# Reading the interface of a minibinder against HypA

HypA is a bacterial hydrogenase maturation factor that helps deliver nickel to [NiFe] hydrogenases. The site considered here combines its C-terminal strand with a neighbouring helical surface, formed largely by the N-terminal part of the chain.

Target sequence: MRSSARWKRKIIMHEVSIALGMAEELMRIARDNQARKITHIKLKIGKMSGIVTDSLIFAFDAIKSDYPLLSSALISIEEVPLVFKCSQCGENFEEDNLSFSSCPECKSYSLKLVSGEEQHIENVEVEV

Starting binder, 63 residues: QRKIIPAKDVRLRPTESSGIKGLAFLKRQAEENGKSEEDRKEWEQIIADFLADFAEFLKNPPQ

The two are predicted to dock like this:
Amino acid sequence: MRSSARWKRKIIMHEVSIALGMAEELMRIARDNQARKITHIKLKIGKMSGIVTDSLIFAFDAIKSDYPLLSSALISIEEVPLVFKCSQCGENFEEDNLSFSSCPECKSYSLKLVSGEEQHIENVEVEV
Amino acid sequence: QRKIIPAKDVRLRPTESSGIKGLAFLKRQAEENGKSEEDRKEWEQIIADFLADFAEFLKNPPQ
């Protein structure tokens, strides 16, 4: 059994590319704030974002040693559920997947997305 | 002194530039970690998979 191949199959172009772009932005943020290092990065990632959170953490951990101000930085991720609001009756409800849905209370298809598409940095903790 | 900096304007999205950097990163990882012939073959497959995904990204870039 080649465990390294199984492990490395979790490296996806999407998450590696995101991690590298994020690192460049974090370096800019640190420089703009005269920080000596970044200690914590809080991300907000929705269920509909297309980002596999475990893969993003793995990718970031693999690349961060190349960035002096990020080498000890820790990521925390707020995973945001997919939530709809019914325009007919006003009920909010969480949806577990991408299946076509109607309001569980009134069966209306008139739904507005409340959350689930988030894919951004929330904040960065630095030492100055 | 510790400081919390809001950064909600920073989106987490792949770009062509970050894809190119990702390829360079993986090639370096393969050179540093591909000591045996078996490891090199595994890294070659990882890079091939990345290139296939990157080629698809270039044809259908996300919004």
């Amino acid at each position: 059994m080649r465990s390294s191949a199984r492990w490395k199959r979790k490296i996806i172009m999407h998450e590696v590319s995101i991690a590298l772009g994020m690192a460049e932005e974090l370096m800019r943020i640190a420089r703009d704030n005269q920080a000596r290092k970044i200690t914590h990065i809080k991300l907000k990632i929705g269920k509909m974002s297309g980002i596999v959170t475990d893969s993003l953490i793995f990718a970031f951990d693999a690349i961060k040693s190349d960035y002096p101000l990020l080498s000890s930085a820790l990521i925390s991720i707020e995973e945001v559920p997919l939530v709809f609001k019914c325009s007919q009756c006003g009920e909010n409800f969480e949806e577990d997947n991408l299946s076509f849905s109607s309001c569980p209370e009134c069966k209306s298809y008139s739904l507005k997305l409340v959350s689930g598409e988030e894919q951004h940095i929330e904040n960065v903790e630095v030492e100055v | 002194q510790r400081k919390i900096i809001p950064a909600k304007d920073v989106r987490l999205r792949p770009t062509e530039s970050s894809g190119i950097k990702g390829l360079a990163f993986l090639k370096r990882q393969a050179e540093e970690n591909g000591k045996s012939e078996e490891d090199r073959k595994e890294w070659e497959q990882i890079i091939a998979d990345f290139l296939a995904d990157f080629a698809e990204f270039l044809k259908n870039p996300p919004q």

Every structure and binding outcome described here is a computational prediction, with nothing measured.

The binder's N-terminal strand pairs with the target's C-terminal strand, the following loop continues along the target, and two binder helices cover the helical surface. Each mutant is made from the running best, initially the starting binder, and compared with it. Substitutions always refer to the binder.

## The connecting loop and the helix periphery

Pro14Met/Pro61Glu is predicted to be neutral and is not kept. In the binder's connecting loop, Pro14 rests against target His14 and Ile18, whereas the more flexible methionine touches His14 and Ser17, apparently an even trade. Binder position 61 has no lasting contact with the target as either residue.

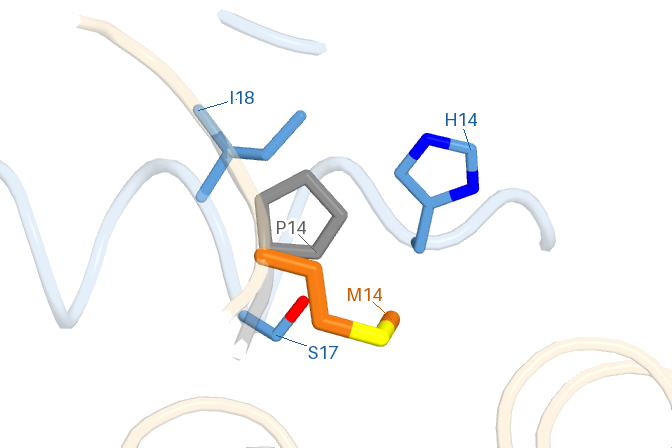
Pro14Met beside target His14, Ser17 and Ile18, with the old side chain in gray, the new one in orange and target residues in blue. In every panel, a dashed line is a polar contact in that particular model; the description keeps to bonds found in a majority of the models.

Gln29Met/Asp49Asn is superior by the score and becomes the running best. It makes a polar position in helix 1 hydrophobic and removes a negative charge from helix 2. Neither position steadily touches the target before or after, so the contacts do not explain the gain, and neither substitution can be credited alone.

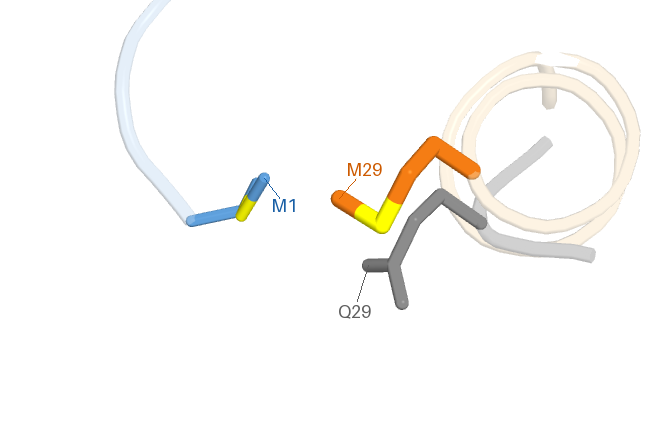
Gln29Met, shown with target Met1.

With Pro14Glu, predicted affinity stays about level, so proline remains. Proline here touches target Met13, His14 and Ile18, while glutamate lies against His14 and Ser17. Binder Leu12 also loses touch with target Ile18. The position seems tolerant, accepting a charged side chain as well as a nonpolar one.

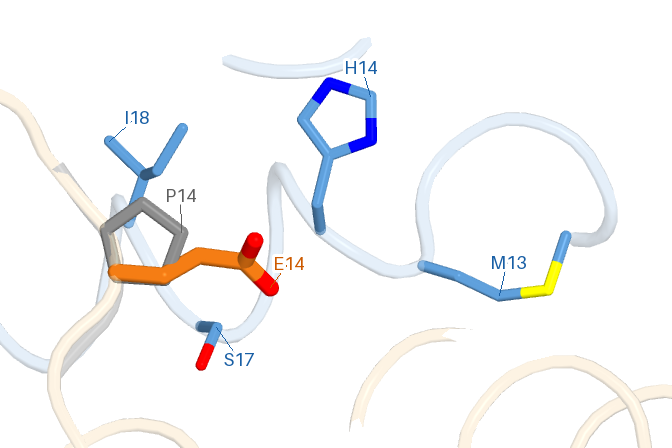
Pro14Glu among target Met13, His14, Ser17 and Ile18.

## The paired strand and the helical face

Lys3Ile/Arg11Lys leaves the modelled interaction essentially unchanged and is set aside. Binder position 3 keeps its backbone hydrogen bond to target Val126 and its contact with Val128, and isoleucine adds packing against Val126. Binder Arg2 also settles against target Glu125 and Glu127. Either basic residue at binder position 11 only grazes target Gln119 and His120.

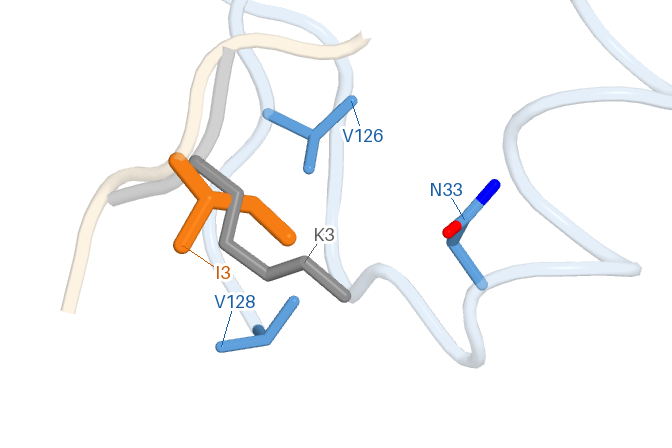
Lys3Ile next to target Asn33, Val126 and Val128.

Predicted affinity decreases with Ala7Ser/Lys21Glu, which is dropped. In the binder loop, serine preserves alanine's contact with target Ile121 and its backbone hydrogen bond to Glu122. In helix 1, however, the salt bridge from Lys21 to target Glu24 gives way to neighbouring negative charges. That repulsion is the likelier cause, although the substitutions are not tested separately.

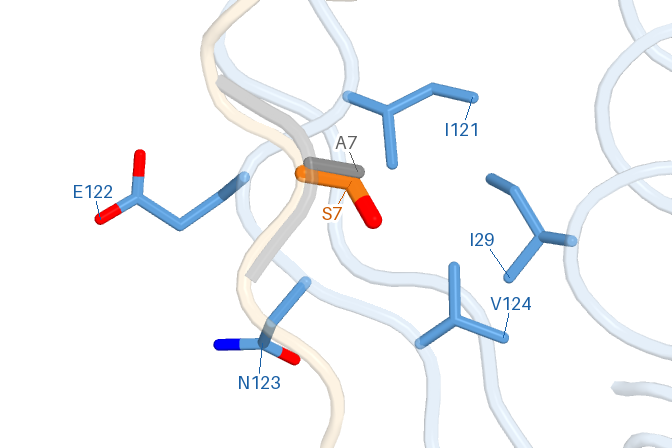
Ala7Ser with target Ile29, Ile121, Glu122, Asn123 and Val124.

The Phe54Met mutant is less likely to bind, by the model, so phenylalanine stays. This helix 2 residue only brushes target Met13, and methionine only brushes target Ser17. Elsewhere, binder Pro14 gains contact with target Ser17, binder Ser18 with target Leu20, and the binder's own Ser17 hydrogen bonds to target Glu24. Binder Leu12 loses target Ile18. Such scattered shifts suggest that the ring may help position the binder's helices and loop.

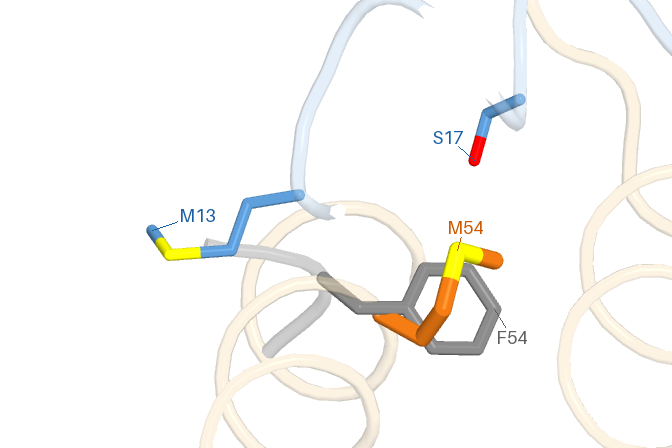
Phe54Met near target Met13 and Ser17.

## Side chains along the strand and loop

Ile5His/Lys8Tyr is predicted to be strongly deleterious and is discarded. In the running best, Ile5 nestles against target Ile29, Asn33 and Val126 while its backbone pairs with Val124. Binder Lys8 lies along target His120 and Glu122, forming a salt bridge to Glu122 and a backbone hydrogen bond to Ile121. The mutant cannot be placed reliably, so its contacts are unknown. A polar histidine may suit the largely aliphatic patch poorly, but either substitution could contribute.

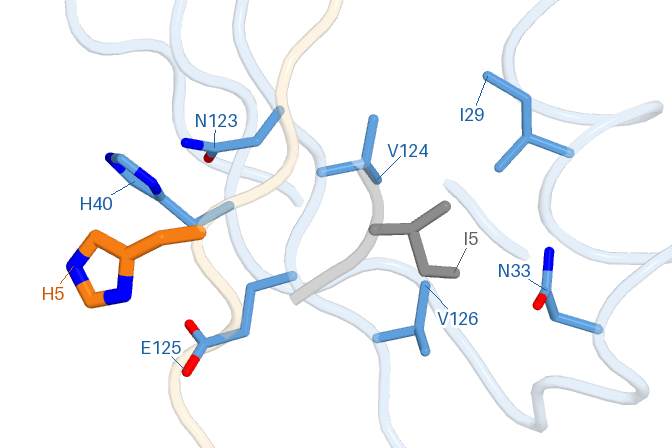
Ile5His laid onto the earlier design's pose, with target Ile29, Asn33, Val124 and Val126 among the residues drawn.

For Lys8Arg/Leu12Phe, the modelled interaction gets much weaker, and neither substitution is kept. Binder Leu12 normally reaches from the loop into a hydrophobic pocket lined by target Ile18, Met22, Leu43 and Ile45, with its backbone bonded to Gln119. This mutant also has no dependable placement. Since arginine preserves the charge at position 8, the bulky ring at position 12 is the more natural suspect.

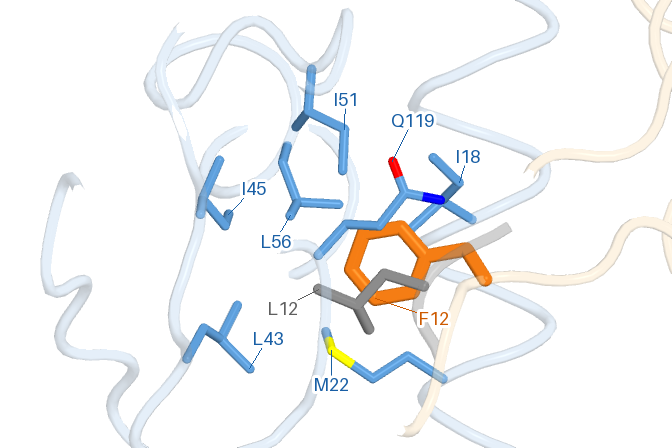
Leu12Phe laid onto the earlier design's pose, amid target Ile18, Met22, Leu43, Ile45, Ile51, Leu56 and Gln119.

## The helices and the end of the strand

Phe50Tyr is predicted to be beneficial and joins the running best. Phenylalanine in helix 2 sits against target Met13, whereas tyrosine just skims target Ser17. An added hydroxyl might suit a partly exposed edge, but no new hydrogen bond to the target appears, and the contacts leave the gain unexplained.

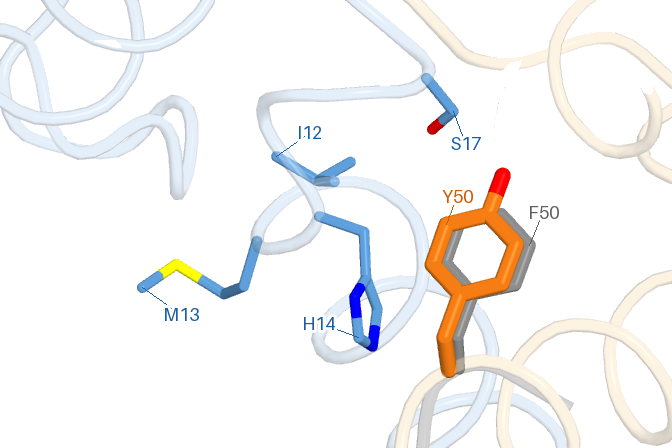
Phe50Tyr beside target Ile12, Met13, His14 and Ser17.

Glu56Arg is equivalent by the score and is not carried forward. Neither charge at this helix 2 position engages the target consistently, which may be why the reversal matters so little. Binder Ile46 picks up a contact with target Ser4, to no evident benefit.

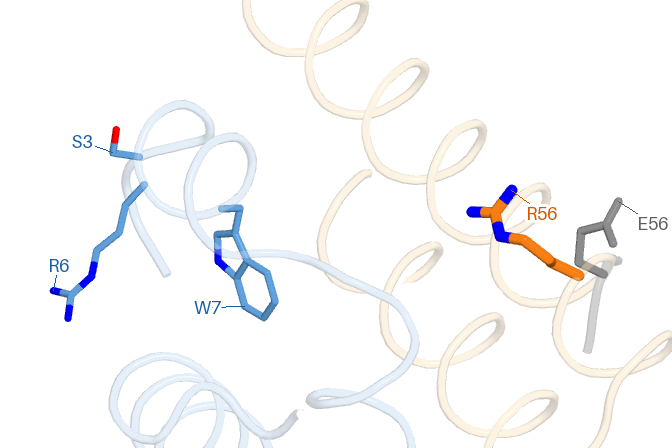
Glu56Arg, shown with target Ser3, Arg6 and Trp7.

Ile5Val has little effect on predicted affinity, and isoleucine is retained. Valine keeps the packing against target Ile29, Asn33 and Val126 and the backbone bond to Val124, while binder Lys3 gains contact with target Asn33 and Val126. Both side chains are hydrophobic and beta-branched, which probably suits a strand lying on this patch.

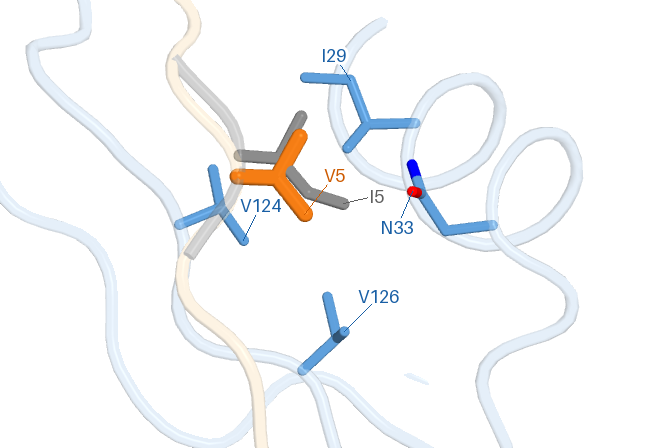
Ile5Val against target Ile29, Asn33, Val124 and Val126.

The modelled interaction gets stronger with Ser18Thr/Gly19Ser, making it the running best. In helix 1, Thr18 keeps serine's packing against target Ser17 and its hydrogen bond to that residue's backbone, and now bonds to the side chain too. Binder Gly19 scarcely reaches target Ser17, but Ser19 hydrogen bonds to it through both backbone and hydroxyl. This richer polar network plausibly explains the gain, though each substitution's share is unknown.

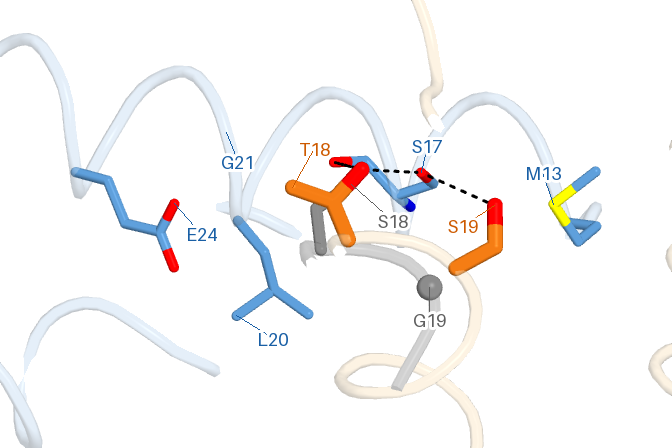
Ser18Thr/Gly19Ser with target Met13, Ser17, Leu20, Gly21 and Glu24.

## The acidic strand edge and the helix side chains

Arg2Lys/Lys8Tyr is about as likely to bind as the running best, by the model, and is not adopted. Binder Arg2 forms salt bridges with target Glu125 and Glu127, whereas lysine simply rests against Glu125. Binder Tyr8 still touches target Glu122 but loses the salt bridge, the His120 contact and the backbone bond to Ile121. This tolerance points toward histidine as the trouble in Ile5His/Lys8Tyr, although the backgrounds differ.

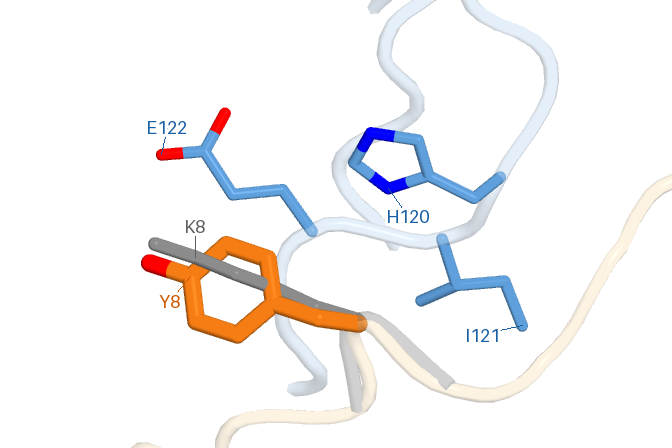
Lys8Tyr alongside target His120, Ile121 and Glu122.

Leu26Phe/Phe57Trp is predicted to be neutral, leaving the running best as it is. In helix 1, phenylalanine keeps leucine's contact with target Trp7 and extends to Ile12 and Val16. In helix 2, either aromatic residue at position 57 lies on target Met13. The larger side chains fit, but together bring no clear advantage.

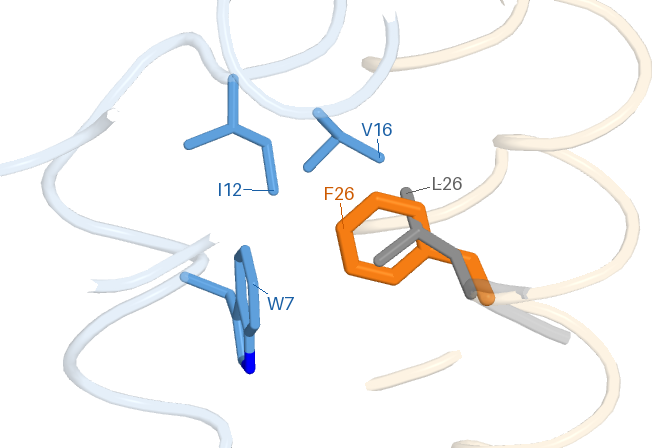
Leu26Phe near target Trp7, Ile12 and Val16.

With Arg2Lys/Leu51Glu, predicted affinity increases, and both substitutions enter the running best. Binder Lys2 lies against target Glu125 and Glu127 without arginine's salt bridges, and position 51 in helix 2 stays clear of steady target contact. These contacts do not account for the improvement. Glutamate may suit the binder's surface better than leucine, but neither substitution is tested alone.

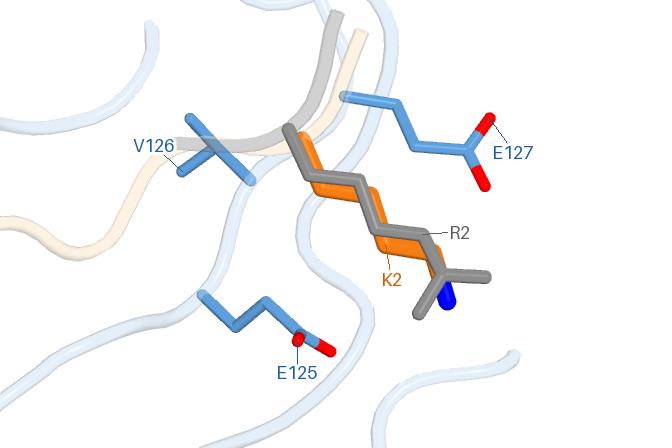
Arg2Lys beside target Glu125, Val126 and Glu127.

## The hydrophobic pocket and the adjoining strand

Leu12Tyr/Tyr50Val is far inferior by the score and is rejected. Binder Leu12 by now touches target Ile51 as well as Ile18, Met22, Leu43 and Ile45. Of these, tyrosine keeps only Met22, lying instead toward target Gly21, Glu25 and Ile121, and it loses the backbone pairing with Gln119. Binder Lys8 loses its packing and its backbone bond to target Ile121, despite new contacts nearby from binder Arg11 and Pro14. Binder Val50 holds target Met13 but gives up Val16. Displacement from the pocket looks like the main cost, though valine may add to it.

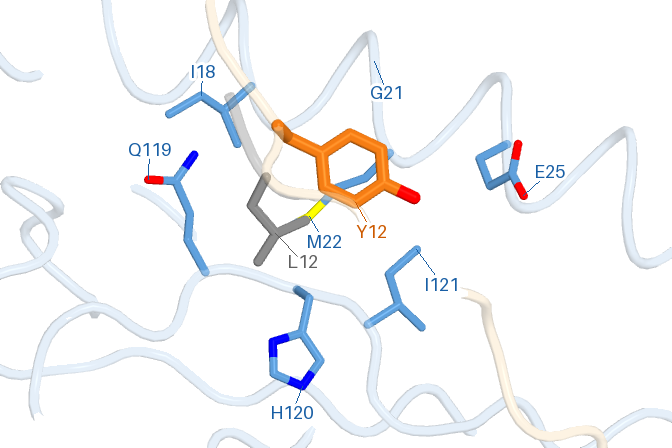
Leu12Tyr among target Ile18, Gly21, Met22, Glu25, Gln119, His120 and Ile121.

Lys3Ile on its own makes no appreciable difference to the modelled interaction, so lysine stays. Isoleucine again adds packing against target Val126 while preserving the backbone bond to it and the contact with Val128. The position probably contributes mainly through its backbone.

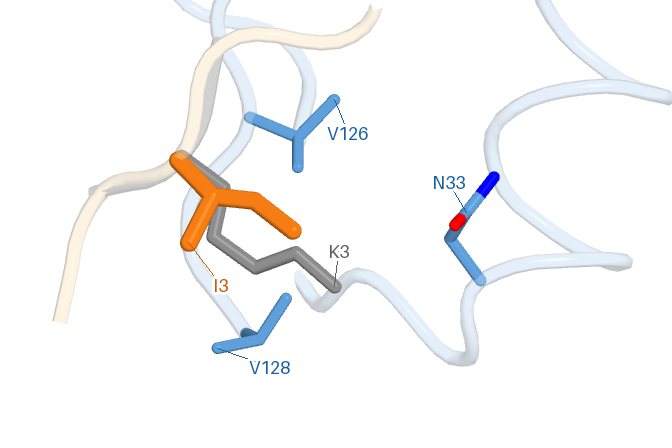
Lys3Ile with target Asn33, Val126 and Val128.

Leu12Phe alone makes the design much less likely to bind, by the model, and leucine is kept. The ring still touches target Ile18, Met22 and Leu43 and gains Ile121, but it loses Ile45 and Ile51. Backbone pairing with target Gln119 disappears, although the bond to that side chain survives. Binder Lys8 loses target His120 and its backbone bond to Ile121, and binder Lys2 loses target Glu125. As with tyrosine, a rigid ring seems unable to seat like leucine, disturbing the adjacent backbone. This substitution could by itself explain the Lys8Arg/Leu12Phe result.

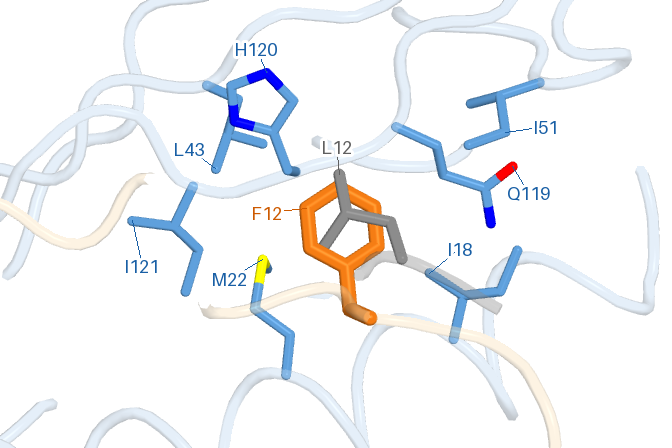
Leu12Phe amid target Ile18, Met22, Leu43, Ile51, Gln119, His120 and Ile121.

## The interface as a whole

The overall best design carries Arg2Lys/Ser18Thr/Gly19Ser/Gln29Met/Asp49Asn/Phe50Tyr/Leu51Glu. It is far superior to the starting binder by the score, and its interface is predicted with confidence.

Final sequence: QKKIIPAKDVRLRPTESTSIKGLAFLKRMAEENGKSEEDRKEWEQIIANYEADFAEFLKNPPQ

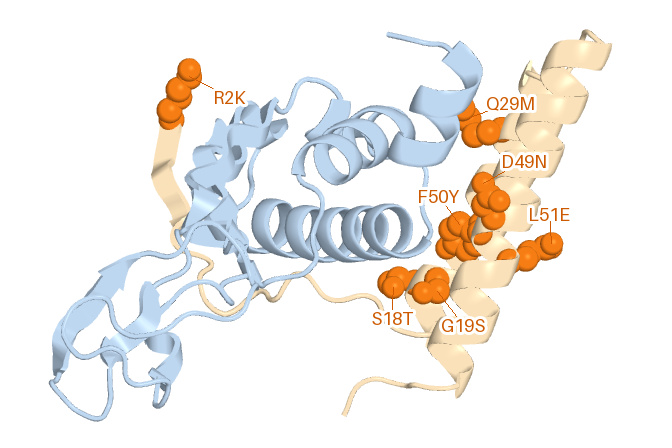
The whole final complex, with the target in pale blue, the binder in pale orange and side chains that differ from the start as orange spheres.

The predictions favor a binder whose backbone pairs along the target from Gln119 to Val128 and places leucine at position 12 in the hydrophobic pocket. They also favor isoleucine or valine at binder position 5, against target Ile29 and Val126. Binder positions 3 and 14 are more permissive, and the salt bridges from positions 2 and 8 appear dispensable.

On the helical face, the preferred binder has Thr18 and Ser19 together around target Ser17, with Lys21 opposite target Glu24. It carries Tyr50 by target Met13 and Val16 and keeps Phe54. Binder Phe25, on target Ala62 and Ile63, and binder Arg28, paired with target Asp66, are also part of the interface but are never varied.

The clearest thing to avoid, by these predictions, is an aromatic residue at binder position 12. Methionine at 54 is also disfavored, as are probably histidine at 5 and a negative charge at 21, both seen only in double mutants.